Designing a nanobody against a bacterial cupin domain

The target was a bacterial cupin type-1 domain-containing protein, with this sequence: MSVPTRHESEVEALDLPGRRLQWLVNNGGIAAAHCSVCRILVAPGDKVSPAHSHPNGEEVIYIMSGSGRVLVAGEVAPVSAGSVVLFPKGAIHMLHNTSAVEMEVVCFFAPPTGLDNYVTHEGVDFPD

The starting binder was a nanobody (VHH) of 112 residues: EVQLVESGGGLVQAGGSLRLSCVASGISANLNAMAWYRQPPGNERDWVATIFFGGTSYADSVKGRFTVSRDNAKNTLYLQMNSLEPEDTATYYCWDLVHKIWGQGTLVTVSS

Structure prediction before any mutation:
Amino acid sequence: MSVPTRHESEVEALDLPGRRLQWLVNNGGIAAAHCSVCRILVAPGDKVSPAHSHPNGEEVIYIMSGSGRVLVAGEVAPVSAGSVVLFPKGAIHMLHNTSAVEMEVVCFFAPPTGLDNYVTHEGVDFPD
Amino acid sequence: EVQLVESGGGLVQAGGSLRLSCVASGISANLNAMAWYRQPPGNERDWVATIFFGGTSYADSVKGRFTVSRDNAKNTLYLQMNSLEPEDTATYYCWDLVHKIWGQGTLVTVSS
């Protein structure tokens, strides 16, 4: 039995508004029954757009590098390398890279997610 | 199954404009997550623009000149290309991010 594995350099990135995204587990990545995993890169000043929610499950993000802030269910908190954030099931959320360097984030979903589990919320943005 | 058919390519002088269309068909077809790519002669496909649930993003080389849009009633994705330059010469493809399906492409030639 071989170990299911793939290096991120082998994964084609999707160029989405406010981030580049690579599906590492499911959605073309390694097949798994109970979760999805993606890696995103957020350029300086960019927001993961539009504000959205995942009605069928929860998302956990881990900040690998960079710093910024998150909006979760109307509340804002700072994040930096090493931060973990829970986006509860159905919570409207947004991530903003407020720094001068690229932000790298790994996002975990349970149960598995796809674009059928993606609801946008027009007009929602960070309060400034 | 989903099919994508591009059209609207042709020969245009530098500084000119073209509007490309990509018609999506099939029961599960939708335009929520779509992109335009282009393949210059003898080169790899390059990303041009994405439309993603109402948001858009553009490659640096086309920002301010190209606009992606959609008409859901016609299941058609558009790429409006203005201020065309010879380096925009390429075969243009639409890409469905959900179904991972390419169209057949439409050739754009920009002459100096």

Residues are numbered sequentially along each chain, without an antibody numbering scheme. All structures and outcomes here were inferred from a computational model, and none was measured.

The site combined a stretch of target strand and loop at Asp15, Leu16 and Pro17, a loop at Asn27, and another loop carrying Leu115, Tyr118 and Thr120. The binder's framework residue Trp47 lay against Asp15. In CDR2, Thr50 hydrogen-bonded to the Asp15 backbone, Phe52 touched Leu16, Pro17, Leu115 and Tyr118, and Phe53 touched Leu115, Tyr118 and Thr120. In CDR3, Val98 rested on Leu115 and Lys100 hydrogen-bonded to the Asn27 backbone. This design was the first baseline, the best so far against which each change was judged.

The first design carried F52H, for which weaker binding was computed. The binder's Phe52 had sat among the target's Leu16, Pro17, Leu115 and Tyr118, and with histidine the model could not place the binder reliably. Histidine keeps a flat ring but adds polar nitrogens, which probably suited these largely nonpolar neighbors poorly.

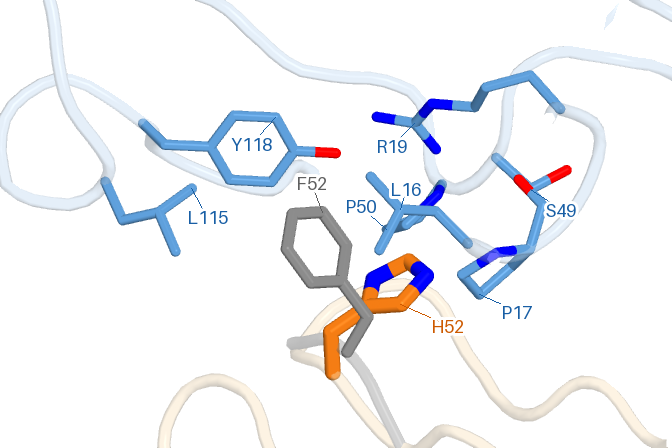
F52H overlaid on the baseline pose near Leu16, Pro17, Leu115 and Tyr118, with the old side chain gray, the new one orange and target residues blue. In every panel, a dashed line is a polar contact in that particular model; the text follows the consensus of the predictions, so the two can differ.

T50R/G55E seemed, in the model, unfavorable to binding. The binder's Thr50 had bonded to the backbone of the target's Asp15, while Gly55 only grazed Pro17. Both became long, charged residues, and no dependable complex emerged. Because they changed together, neither could be blamed individually.

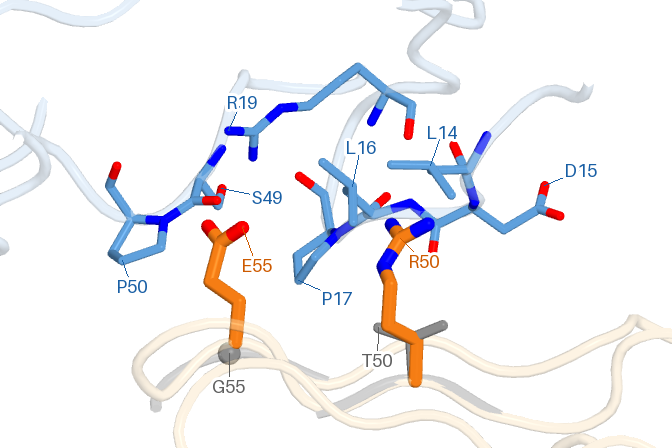
T50R/G55E overlaid on the baseline pose near the target's Asp15, Leu16 and Pro17.

Prediction placed T50K below the baseline, with the binder's position left uncertain. A positive charge near the target's Asp15 might sound attractive, but threonine's bond had been to the backbone. A short polar side chain probably fitted that close approach better than a long one.

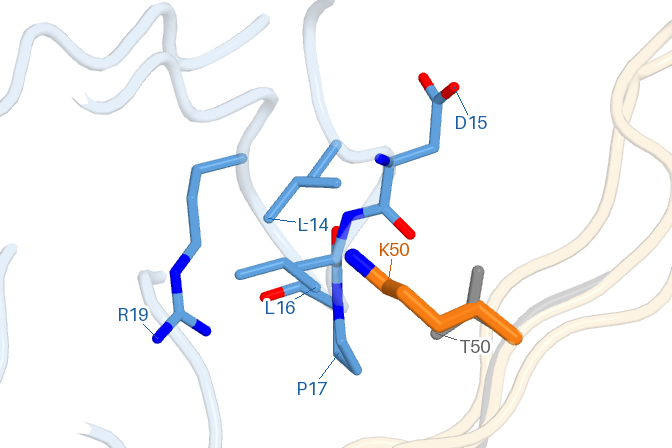
T50K overlaid on the baseline pose near the target's Leu14, Asp15 and Leu16.

When S57K was made, predicted binding went up sharply. The binder's Ser57 had hardly reached the target's Asp15, Leu16 and Pro17. Lysine lay along them, formed a salt bridge with Asp15 and hydrogen-bonded to the backbones of Leu16 and Arg19. Its length apparently delivered a charged amino group to oxygens that serine could not reach. S57K was carried into the baseline.

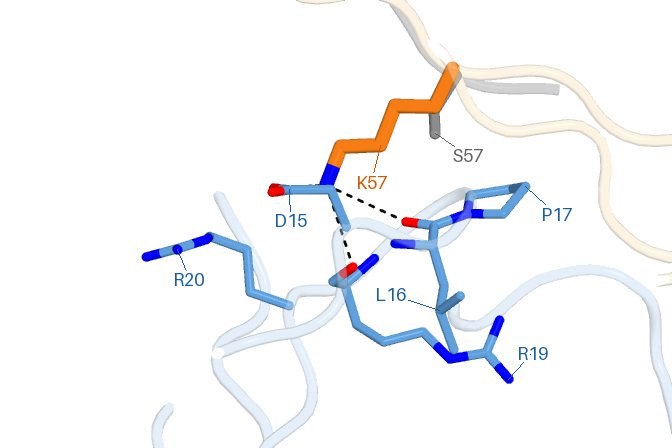
S57K beside the target's Asp15, Leu16, Pro17 and Arg19.

For the binder carrying F53L/T56S, modelled association was strongly disfavored relative to the baseline. Phe53 had covered the target's Tyr118 and Thr120, whereas Thr56 merely brushed Pro17. The variant had no trustworthy pose. Loss of the aromatic ring was a plausible cause, though this pair did not isolate it.

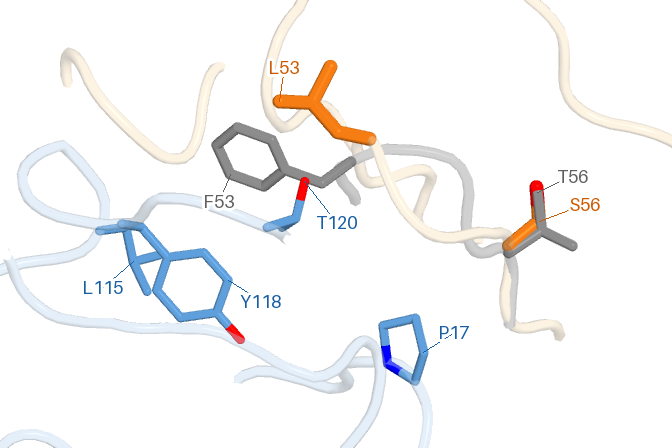
F53L/T56S overlaid on the baseline pose near the target's Pro17, Tyr118 and Thr120.

K100R improved predicted binding. Arginine kept lysine's hydrogen bond to the backbone of the target's Asn27 and also settled against Asn27 and Gly28, probably helped by its broad, flat guanidinium group. Elsewhere in CDR3, Leu97 gained contact with the target's Leu14, and Val98 with Asp116. The baseline now held S57K/K100R.

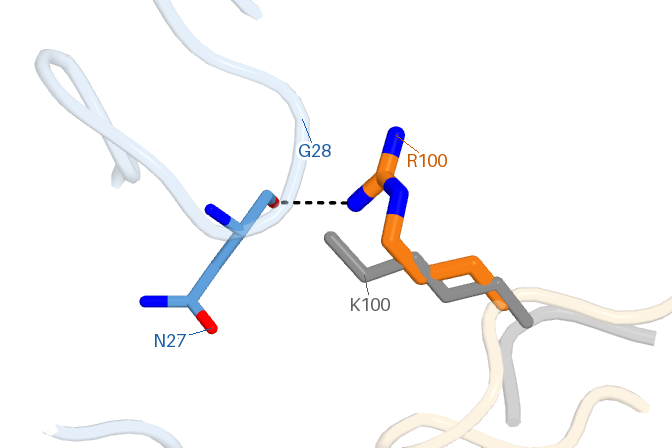
K100R beside the target's Asn27 and Gly28.

Much weaker binding was computed for G54L. The binder's Gly54 had only skimmed the target's Glu122, and with leucine no credible pose was found. So small a contact did not explain the loss. The loop may have needed glycine's backbone freedom, or lacked room for a side chain.

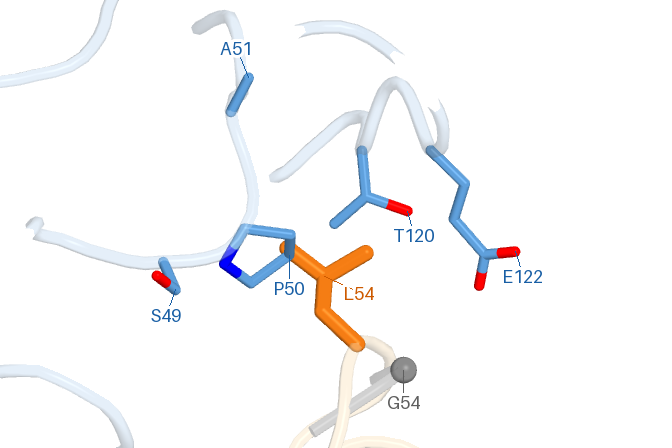
G54L overlaid on the baseline pose near the target's Pro50, Thr120 and Glu122.

K57I appeared highly unfavorable to predicted binding, and the model could not settle on a complex. Isoleucine is short, branched and uncharged, so it could supply neither lysine's salt bridge to the target's Asp15 nor its hydrogen bonds to the Leu16 and Arg19 backbones.

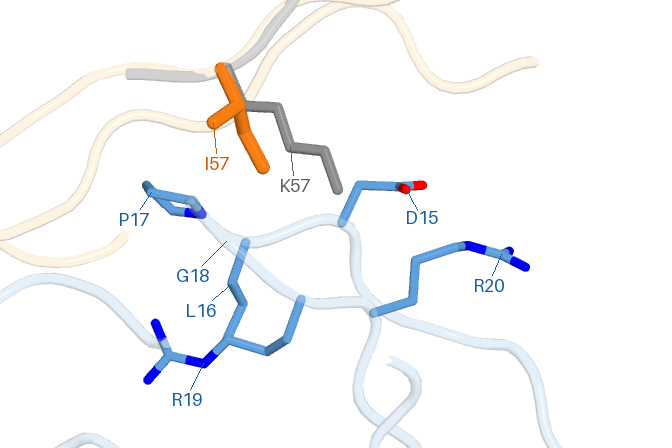
K57I overlaid on the baseline pose near the target's Asp15, Leu16 and Arg19.

The model put L97W far below the baseline. The binder's Leu97 had touched the target's Leu14 and Leu115, while tryptophan touched Leu14 and Leu16. Phe53 picked up Leu115, but Val98 lost Asp116 and Arg100 no longer lay against Asn27 and Gly28. The bulky ring seemed to have shifted the rest of CDR3, showing how a residue can find partners at its neighbors' expense.

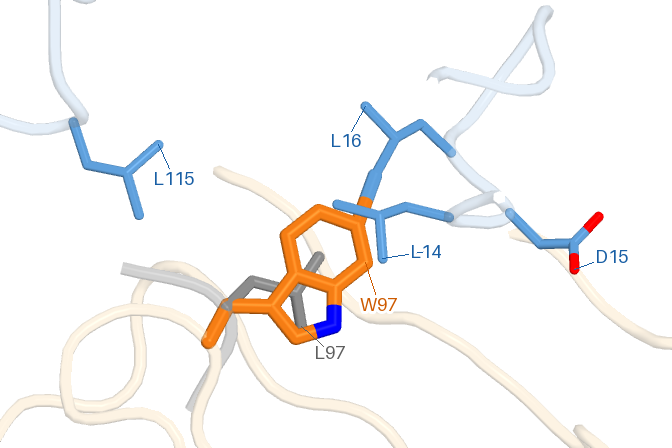
L97W beside the target's Leu14, Leu16 and Leu115.

With F52N, predicted binding went down steeply, and the binder could not be docked with confidence. Asparagine put a small polar amide where phenylalanine had met the target's Leu16, Pro17, Leu115 and Tyr118. Like histidine, it suggested that polar groups were unwelcome in this hydrophobic patch.

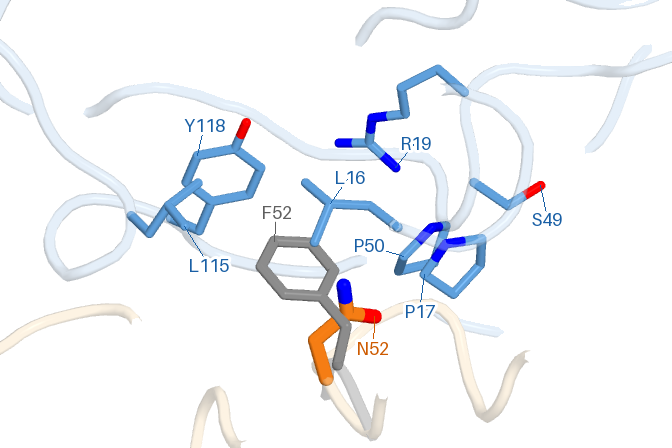
F52N overlaid on the baseline pose near the target's Leu16, Pro17, Leu115 and Tyr118.

For the R100G binder, computed association was far less favorable than for the baseline. Glycine removed the side chain that had reached the target's Asn27 and Gly28, and the pose became unreliable. That loop probably served as an anchor for CDR3, although added backbone flexibility could also have hurt.

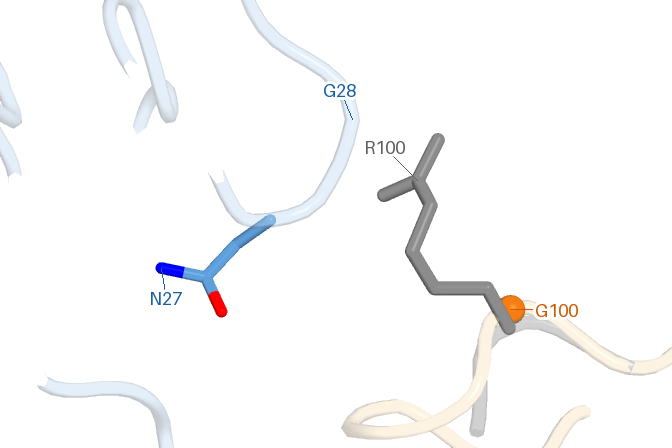
R100G overlaid on the baseline pose near the target's Asn27 and Gly28.

L97R greatly weakened predicted binding and gave no well-defined complex. It brought a long, charged side chain to where leucine had met the target's Leu14 and Leu115. Taken with the tryptophan result, this suggested that binder position 97 needed both nonpolar character and moderate size.

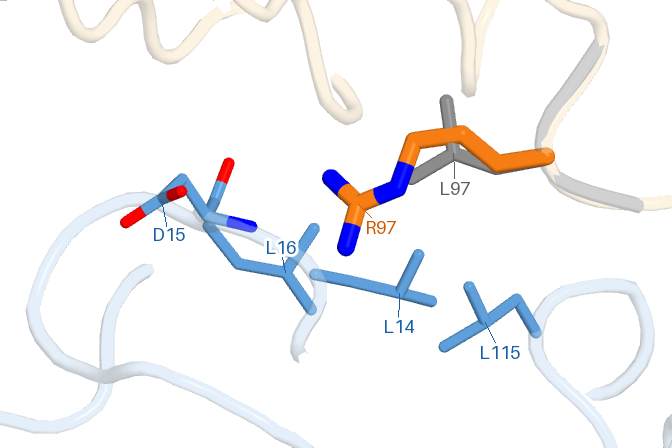
L97R overlaid on the baseline pose near the target's Leu14 and Leu115.

Tighter binding was computed for G55A. The binder's Gly55 had scarcely met the target's Pro17, and alanine's methyl group now rested on the proline ring. It probably filled a small gap, and may also have steadied the loop. G55A joined S57K/K100R in the baseline.

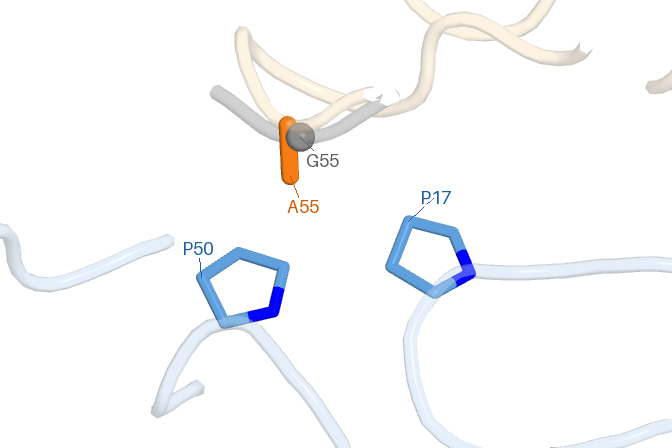
G55A beside the target's Pro17 and Pro50.

F52L/F53Y seemed favorable to binding in the model. The binder's Leu52 kept phenylalanine's contacts with the target's Leu16, Pro17, Pro50 and Tyr118, but gave up Leu115. Tyr53 still covered Tyr118 and Thr120 and added a hydrogen bond to the Leu115 backbone, while Ala55 gained contact with Pro50. This comparison could not divide the credit between the changes, and both entered the baseline.

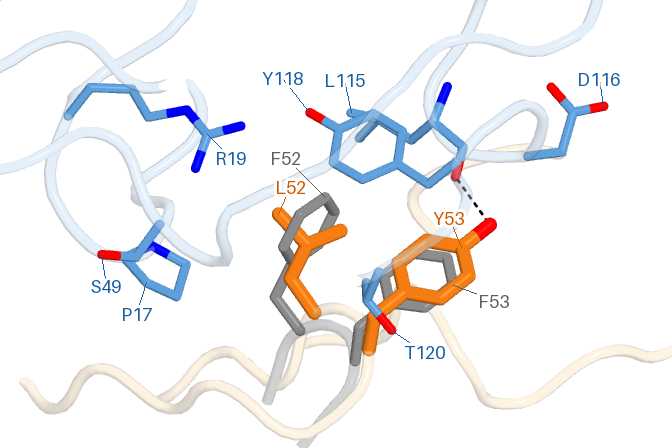
F52L/F53Y beside the target's Pro17, Leu115, Tyr118 and Thr120.

Prediction ranked K57L well below the baseline. Leucine still lay against the target's Asp15 and Leu16, but the salt bridge, the backbone hydrogen bonds and the Pro17 contact were gone. The binder's Leu52 also lost Tyr118, and Ala55 lost Pro50. Together with isoleucine, this implied that nonpolar contact could not replace lysine's charged tip.

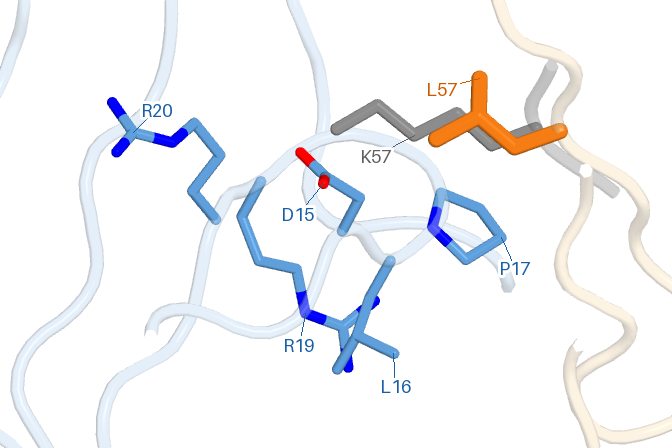
K57L beside the target's Asp15, Leu16, Pro17 and Arg19.

When Y53L was made, modelled binding dropped a long way, and no convincing pose remained. Leucine lacked both the ring that had covered the target's Tyr118 and Thr120 and the hydroxyl that could reach the Leu115 backbone. This agreed with the earlier suspicion that binder position 53 needed an aromatic residue.

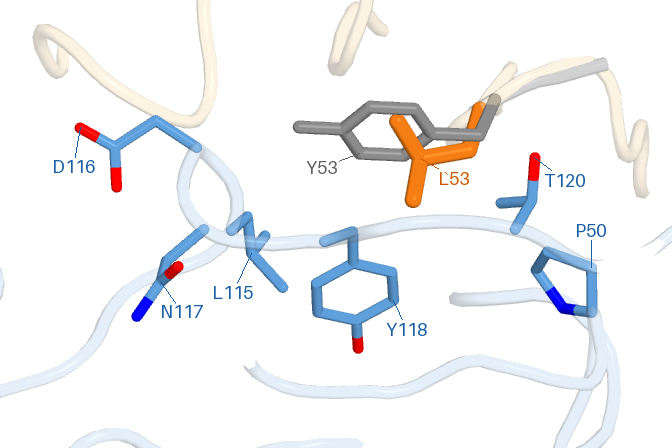
Y53L overlaid on the baseline pose near the target's Leu115, Tyr118 and Thr120.

For the binder carrying Y53F, predicted association was disfavored relative to the baseline. Phenylalanine stayed on the target's Tyr118 and Thr120 but made no hydrogen bond to Leu115. Only the hydroxyl had been removed, so this design isolated its contribution. The loss was milder than with leucine, suggesting that ring and hydroxyl each helped.

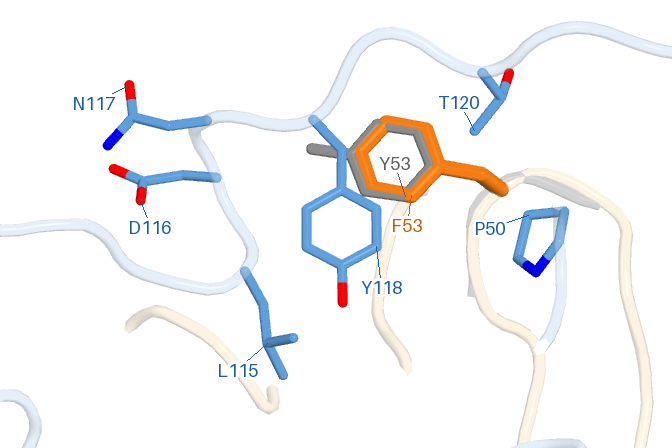
Y53F beside the target's Leu115, Tyr118 and Thr120.

L52I severely weakened predicted binding, leaving the binder's placement in doubt. Leucine had nestled among the target's Leu16, Pro17, Pro50 and Tyr118. Isoleucine is similarly hydrophobic but branches closer to the backbone, whereas leucine and phenylalanine both branch one carbon farther out. Shape therefore appeared to matter here as well as polarity.

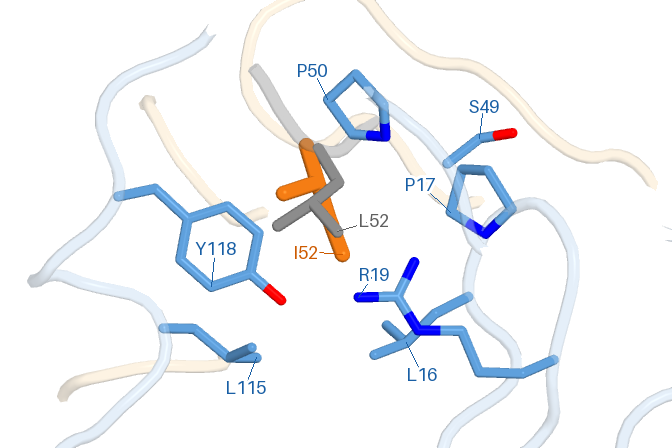
L52I overlaid on the baseline pose near the target's Leu16, Pro17, Pro50 and Tyr118.

The best design overall carried F52L/F53Y/G55A/S57K/K100R. It had a confidently modelled interface and was predicted to bind far better than the start. Its sequence was: EVQLVESGGGLVQAGGSLRLSCVASGISANLNAMAWYRQPPGNERDWVATILYGATKYADSVKGRFTVSRDNAKNTLYLQMNSLEPEDTATYYCWDLVHRIWGQGTLVTVSS

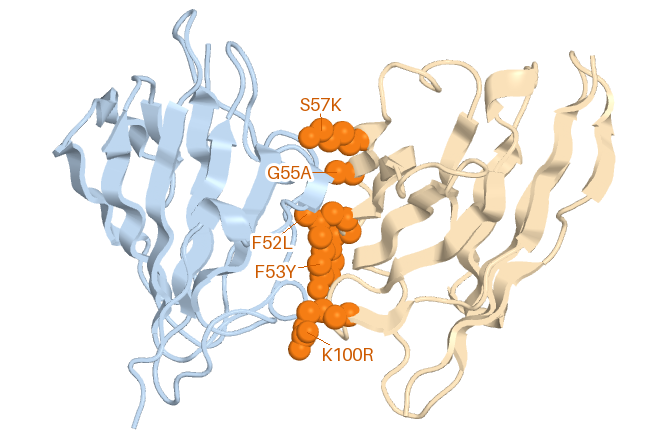
The whole final complex, with the target pale blue, the binder pale orange and side chains that differ from the start as orange spheres.

The predictions favored a binder that gripped the target's Asp15 to Arg19 stretch with CDR2. Lysine at binder position 57 gave a large gain, pairing with Asp15 and bonding to the Leu16 and Arg19 backbones. Position 52 suited leucine or phenylalanine against Leu16, Pro17, Pro50 and Tyr118. Position 53 preferred tyrosine, with its ring on Tyr118 and Thr120 and its hydroxyl toward the Leu115 backbone. Small residues did well nearby: threonine at 50, glycine at 54 and alanine at 55. In CDR3, the model favored leucine at 97 against Leu14, and arginine at 100 against Asn27 and Gly28, although the final pose no longer showed that arginine's hydrogen bond. Trp47 and Val98 also made contact but were never varied.

The predictions argued against a long, positive residue at binder position 50, polar residues or isoleucine at 52, leucine at 53 or 54, hydrophobic replacements at 57, bulk or charge at 97, and glycine at 100.